# Designing a nanobody against a Burkholderia DNA-binding protein

The target is a DNA-binding protein from the Burkholderia cepacia complex.

Target sequence: MKTHLIPTLHSEPIMTTTDVCQTLGFTVSANLLRSLGTKPIAVTRNATYWRAADFPAICHSIARRLEKLAETTTTAAAPA

Starting nanobody, numbered sequentially along the chain: EVQLVESGGGLVQTGGSLRLSCTASGSISSLDLMGWYRQVPGTQYELVAGIILGRILNYEDSVKGRFTISRDNAKNTLYLQMNSLKPEDTGMYYCAGVVFSERKASWGQGTQVTVSS

Backbone model:
């Protein structure tokens, strides 16, 4: 593997699901986040942990779900 | 703060074996989790095998019975013995150390594992 001139980052921040919810400003479950395709870095009895670098992907996965729901709900509400 | 260096990757035929090593520059006793993660092209990183709180072993379902994680505290080294390798095991393998209370994960540079048919 070729080495780049940019220094290697050896550590990165991680977030609990509570940290994710606090950053989002609303509550989501770890199970919902998994179902939307984001994989946690670690799962313990006490908490599920996520890479902070995955937070944008978490946001995108939630946004995609909401956009799909909005489109489907609008279509489903059409009168028969 | 903890530096991790992986080695042991390479090219191997289906059914073969590899042993990955990850040597830490600092004390591994301060890490709540040490583990191996892999990235397959087009996917996020996934935990392959980990040791949580020094004693709880966690394996991905697809590697159970084939891969064995272990560590040597005296050498500050984590190992992954990979047996009965399949093409699906191909990927970049990373060693990680995690300190949950500090909200911090440390990663190595990665070592490539390629399994040919």
């Amino acid at each position: 593997m070729k080495t780049h001139l940019i220094p290697t980052l050896h550590s990165e921040p991680i977030m609990t699901t509570t940290d994710v919810c606090q950053t989002l400003g609303f509550t989501v479950s770890a199970n919902l986040l998994r179902s939307l395709g984001t994989k946690p870095i670690a799962v313990t009895r006490n908490a599920t942990y996520w890479r902070a670098a995955d937070f944008p992907a978490i946001c995108h996965s939630i946004a995609r779900r909401l956009e799909k729901l909005a489109e489907t709900t609008t279509t489903a509400a059409a009168p028969a | 703060e903890v530096q991790l260096v992986e080695s042991g990757g390479g090219l191997v035929q289906t059914g073969g074996s590899l042993r990955l090593s990850c040597t830490a520059s600092g004390s591994i006793s301060s890490l709540d989790l040490m583990g191996w993660y892999r990235q397959v092209p087009g996917t996020q990183y996934e935990l392959v095998a980990g040791i949580i709180l020094g004693r709880i072993l966690n394996y991905e379902d697809s590697v159970k019975g084939r891969f064995t994680i272990s560590r040597d505290n005296a050498k500050n080294t984590l190992y992954l013995q990979m047996n009965s390798l399949k093409p699906e095991d191909t990927g970049m393998y990373y060693c990680a150390g995690v300190v949950f209370s500090e909200r911090k994960a440390s990663w190595g540079q990665g070592t490539q594992v390629t399994v040919s048919s």

All structures and effects on binding described here are computed by a model, not measured in a laboratory.

## The binder's CDR3 and CDR1 loops

Trial 1. What does V98Y/K104R, in CDR3, do to the starting design?

Prediction: Binding is expected to weaken. Position 98 gains an aromatic ring and 104 stays positive. Neither design has a reliable placement on the target, so contacts cannot explain the difference. The start remains the current lead.

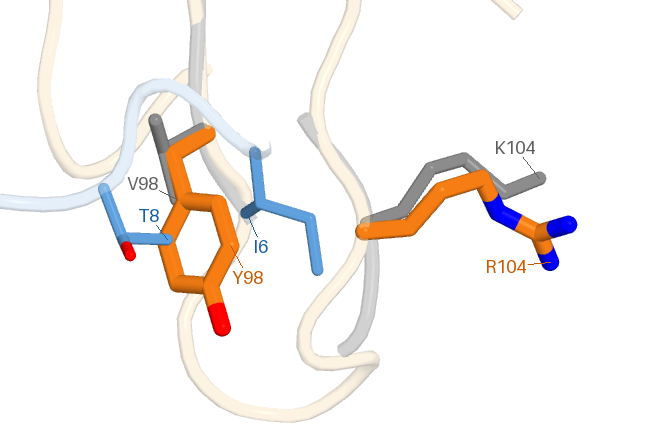
V98Y/K104R near target I6 and T8, with the old binder overlaid on the new pose, old side chains gray, new ones orange and target residues blue. The close-ups each come from a single predicted structure, whose polar contacts are dashed; the description keeps to bonds found in a majority of the models.

Trial 2. How does V98P/S106F, also in CDR3, fare?

Prediction: It is predicted to bind worse. Proline restricts the backbone and phenylalanine replaces a small hydroxyl side chain with a greasy ring, but the pose is too uncertain to blame either.

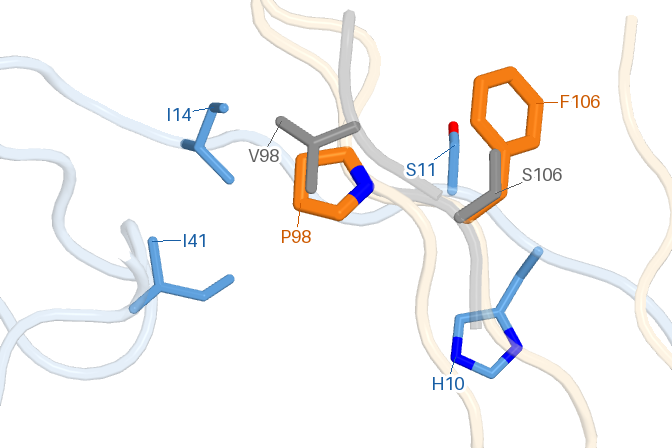
V98P/S106F with target H10, S11, I14 and I41.

Trial 3. What follows from L33F/F100I, in CDR1 and CDR3 respectively?

Prediction: Predicted binding is weaker. Both positions stay hydrophobic, with a ring added at one and removed at the other. The model still cannot place the binder reliably.

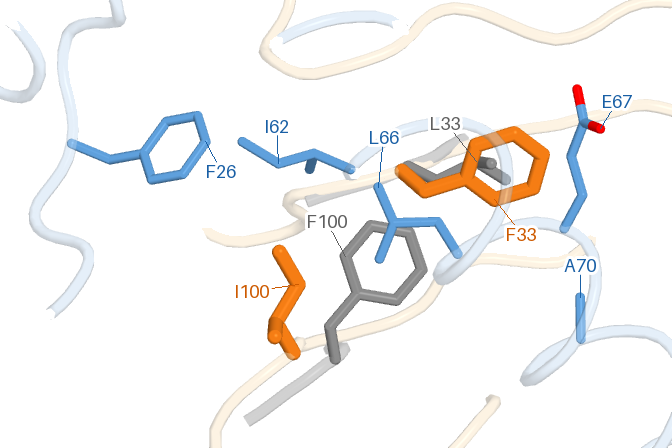
L33F/F100I, overlaid, near target F26, I62 and L66.

Trial 4. What about L33V/R103K, again spanning CDR1 and CDR3?

Prediction: This is a predicted loss. The mutations shorten a hydrophobic side chain and exchange one positive group for another, and no dependable interface emerges.

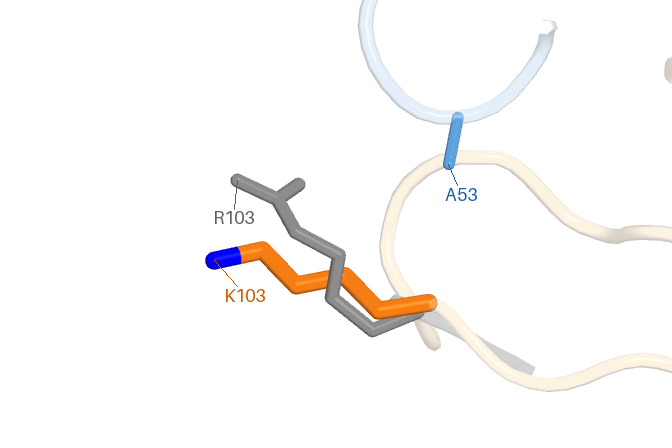
R103K, overlaid, near target A53.

Trial 5. How does CDR3 respond to A105G/S106N?

Prediction: The pair is expected to reduce affinity. Glycine removes a methyl group and allows more backbone motion, while asparagine keeps 106 polar. The binding site remains unresolved.

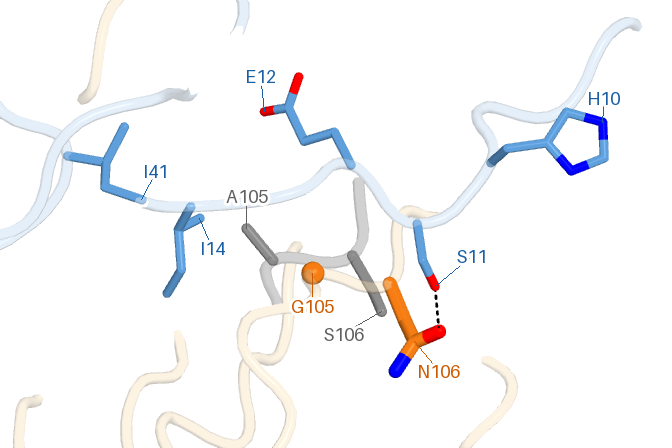
A105G/S106N with target H10, S11, E12, I14 and I41.

Trial 6. What is the effect of F100H/R103L in CDR3?

Prediction: The variant is predicted to bind worse. Position 100 becomes more polar and 103 loses its charge, but there are no trustworthy contacts to compare.

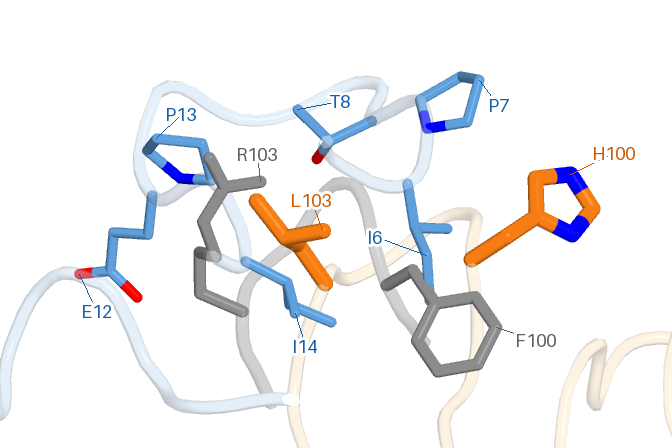
F100H/R103L, overlaid, near target E12, P13 and I14.

Trial 7. What happens with R103W/S106H, which puts rings at both CDR3 positions?

Prediction: Predicted binding weakens. Rings offer more surface for packing, yet these give the binder no well-defined place on the target.

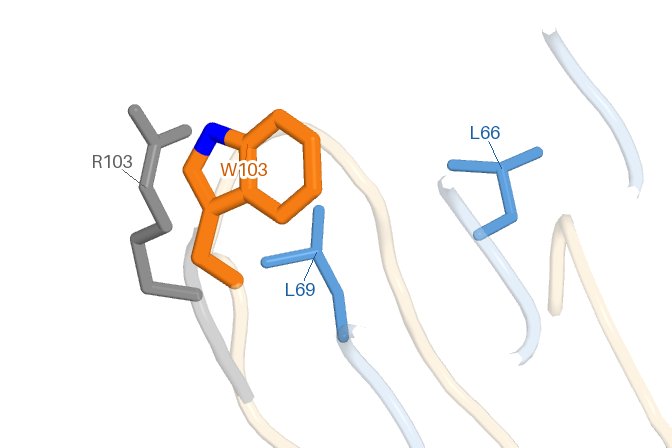
R103W, overlaid, near target L66 and L69.

Trial 8. How does F100R/S106D, which adds opposite charges to CDR3, compare?

Prediction: It is a predicted loss. Charged groups generally need partners to repay the cost of shedding water, but the uncertain pose cannot show whether that matters here. The start is still the current lead.

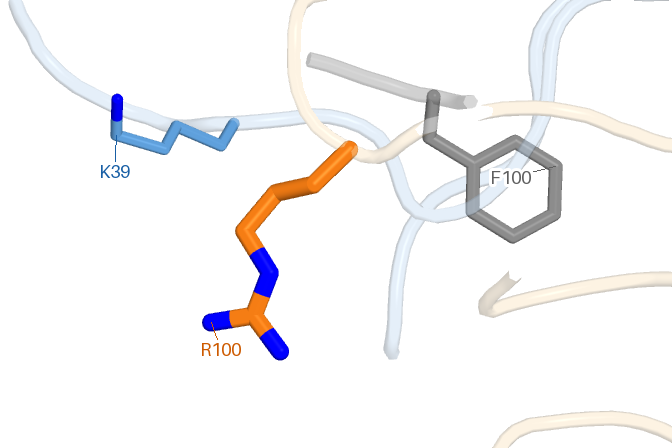
F100R, overlaid, near target K39.

## The binder's CDR2 and CDR3 loops

Trial 9. What does L53N/A105I, in CDR2 and CDR3 respectively, do?

Prediction: The design is predicted to bind far better, and it becomes the current lead. Where the start had no reliable pose, this binder settles against the target. Its I105 hydrogen-bonds backbone to backbone with target E12, in a strand, and packs against target E12, I14 and I41.

Isoleucine favors extended backbones and can cover hydrophobic surface beyond alanine's reach, so it plausibly anchors CDR3 here. Binder N53 makes no consistent target contact, though an indirect contribution cannot be excluded.

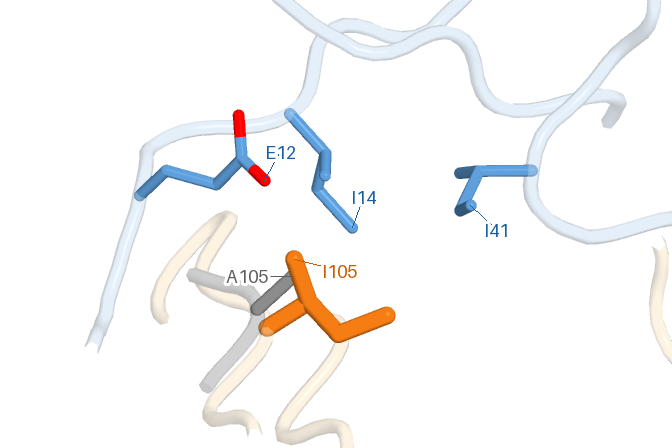
A105I with target E12, I14 and I41.

Trial 10. What comes of I52R/R103Y, in the same two loops?

Prediction: Predicted binding is weaker, so the current lead stays. Binder R103 forms a salt bridge with D19, in a target helix, and both packs against and backbone-pairs with target I14. Y103 keeps only the backbone hydrogen bond, and binder F100 also loses its packing against target A42.

Position 52 just grazes target T44 with either side chain. Removing the positive charge opposite D19 is a likely cost, although it is not tested alone.

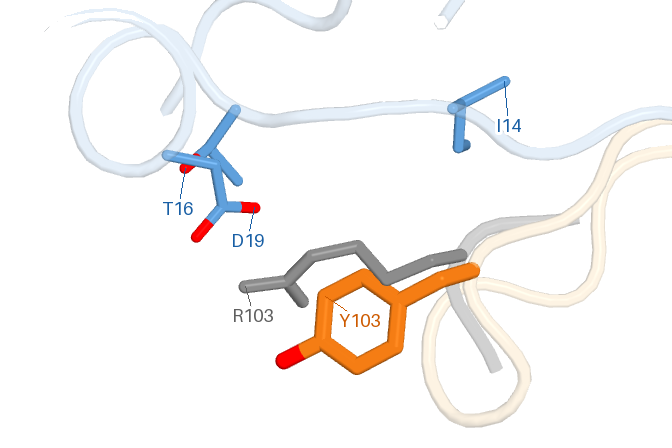
R103Y with target I14, T16 and D19.

Trial 11. How does R103K/K104R, which swaps neighboring basic residues in CDR3, fare?

Prediction: This is a predicted gain, and both mutations are carried forward. K103 gives up arginine's packing against target I14 but retains the backbone bond and the D19 salt bridge. R104 packs against target S11, as lysine did, and adds a hydrogen bond to it, which suits arginine's donor-rich tip.

Elsewhere, binder I52 now packs against target T44. Binder F100 and Q109 lose their packing against target A42 and P7, and binder S106 loses its hydrogen bond to S11. The balance is hard to assign to one contact. K104R and R103K each appear in a predicted loss earlier, in trials 1 and 4, so partner mutations and an established pose probably matter.

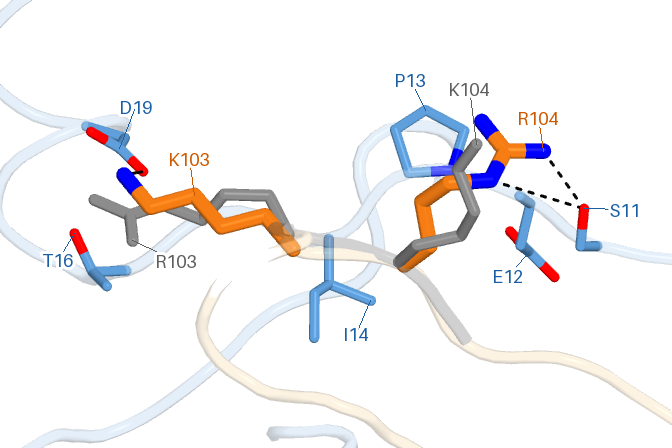
R103K/K104R with target S11, E12, P13, I14, T16 and D19.

Trial 12. What is the effect of I105L/S106I in CDR3?

Prediction: It is expected to reduce affinity greatly, and the current lead is unchanged. L105 keeps the backbone bond to target E12 and the packing against E12 and I41, but no longer packs against I14. Position 106 only brushes target H10 and S11, before and after.

Farther away, binder framework residue Q44 loses its hydrogen bonds to the backbone of target G37 and K39, and binder I52 loses its packing against T44. Leucine branches farther from the backbone than isoleucine, which may spoil the fit, though S106I could share responsibility.

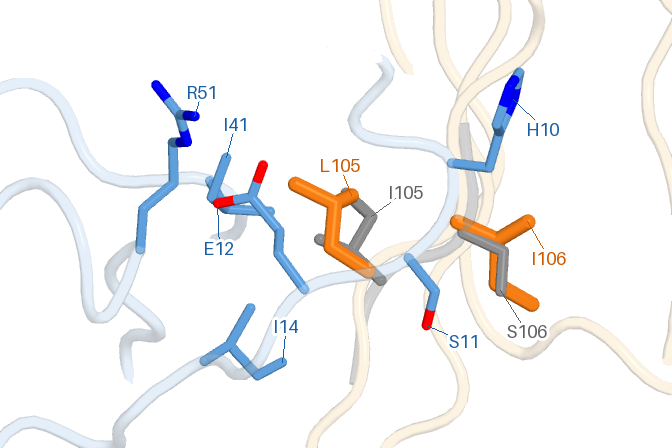
I105L/S106I with target H10, S11, E12, I14, I41 and R51.

Trial 13. What happens with I52M/I105A, in CDR2 and CDR3?

Prediction: The variant is predicted to bind far worse and is set aside. M52 packs against target T44 just as I52 does. A105 preserves the backbone bond to target E12 but loses isoleucine's packing against E12, I14 and I41. Although I52M is not excluded as a cause, this suggests that backbone pairing needs the support of a well-fitted side chain.

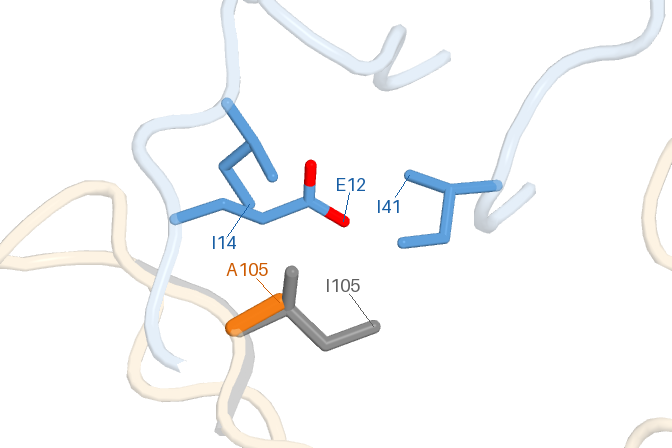
I105A with target E12, I14 and I41.

Trial 14. How does L57F/R104E, again in CDR2 and CDR3, compare?

Prediction: This is a large predicted loss, so neither mutation is kept. E104 still packs against target S11 but lacks arginine's hydrogen bond to it. Binder L57 only skims target V43, and F57 has no lasting contact. Binder Q44 also loses its bond to the backbone of target G37.

Glutamate cannot donate hydrogen bonds as arginine does, and it brings negative charge near target E12. Either could contribute, as could L57F.

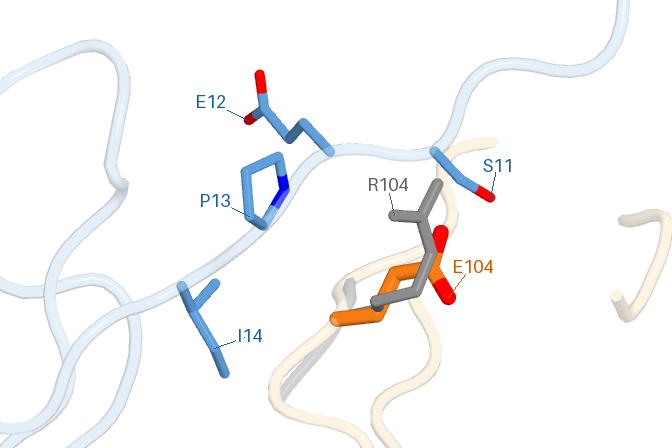
R104E with target S11, E12, P13 and I14.

## Around target I14

Trial 15. What does M34I/V98I, in CDR1 and CDR3 respectively, do?

Prediction: The pair is expected to enhance affinity, making this the current lead. Binder V98 hardly reaches target I14, whereas I98, longer by a carbon, packs against it. This plausibly extends the hydrophobic cover provided by binder I105. Position 34 has no consistent target contact with either residue, so any contribution from it is probably indirect.

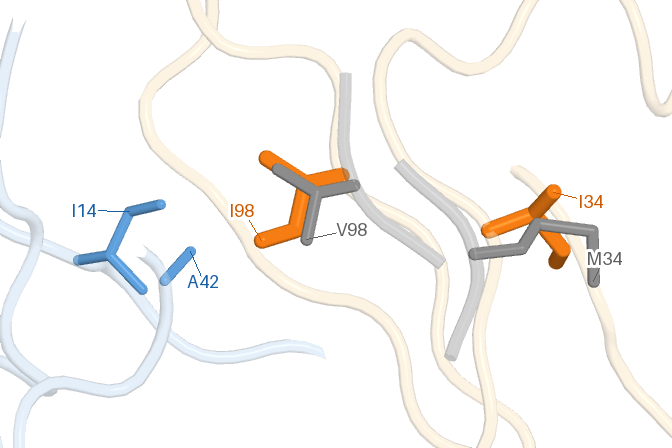
M34I/V98I with target I14 and A42.

Trial 16. What follows from K103W/I105Y in CDR3?

Prediction: Predicted binding is far weaker, and the current lead stands. The binder adopts a different pose. Position 103 loses its backbone bond to target I14 and its salt bridge with D19, and W103 lies against target M15, T23 and F55 instead. Y105 abandons target E12, I14 and I41 for P56 and C59. The rings may be too bulky for the original site, and tryptophan cannot replace lysine's charge.

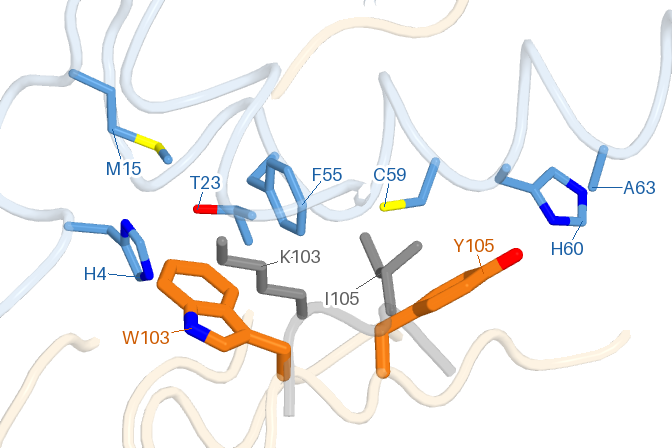
K103W/I105Y, overlaid, near target M15, T23, F55 and C59.

## The interface as a whole

The best design comes from trial 15 and carries M34I/L53N/V98I/K103 in its loops together with R104 and I105, the last three arising from R103K/K104R/A105I. It is predicted to bind far better than the start, with a confidently modelled interface.

Final sequence: EVQLVESGGGLVQTGGSLRLSCTASGSISSLDLIGWYRQVPGTQYELVAGIINGRILNYEDSVKGRFTISRDNAKNTLYLQMNSLKPEDTGMYYCAGIVFSEKRISWGQGTQVTVSS

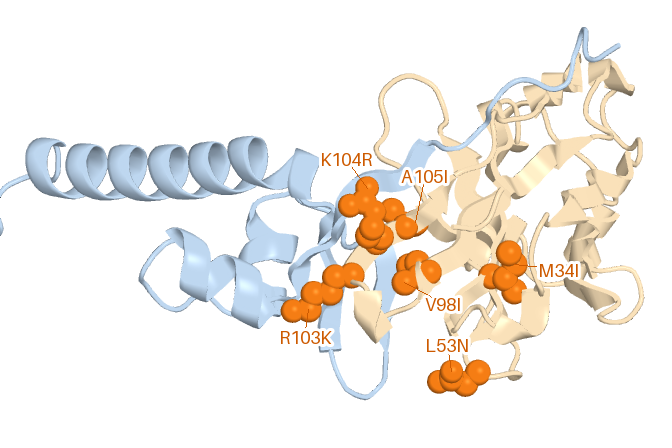
The final complex, with the target pale blue, the binder pale orange and side chains that differ from the start as orange spheres.

The predictions favor a binder that runs alongside the target's H10–I14 strand, with binder K103, I105 and W107 pairing through their backbones with target I14, E12 and H10, respectively. Isoleucine is preferred at 105, covering target I14 and I41, and isoleucine at 98 adds packing on I14. A positive side chain at 103 meets target D19, while arginine at 104 hydrogen-bonds to target S11. Binder F100 supplies an aromatic ring against target A42, T44 and Y49.

The binder's framework also takes part, though no trial varies it. Y37 and W107 pack against target I41, Q44 hydrogen-bonds to the backbone of target G37 and K39, and E46 forms a salt bridge with K39. Binder Q3 and Y45 rest against target L9 and R51.

Bearing in mind that every mutation is tested in a pair, the predictions favor keeping these contacts and avoiding an uncharged residue at 103, an acidic one at 104, and a smaller, differently branched or aromatic replacement for I105.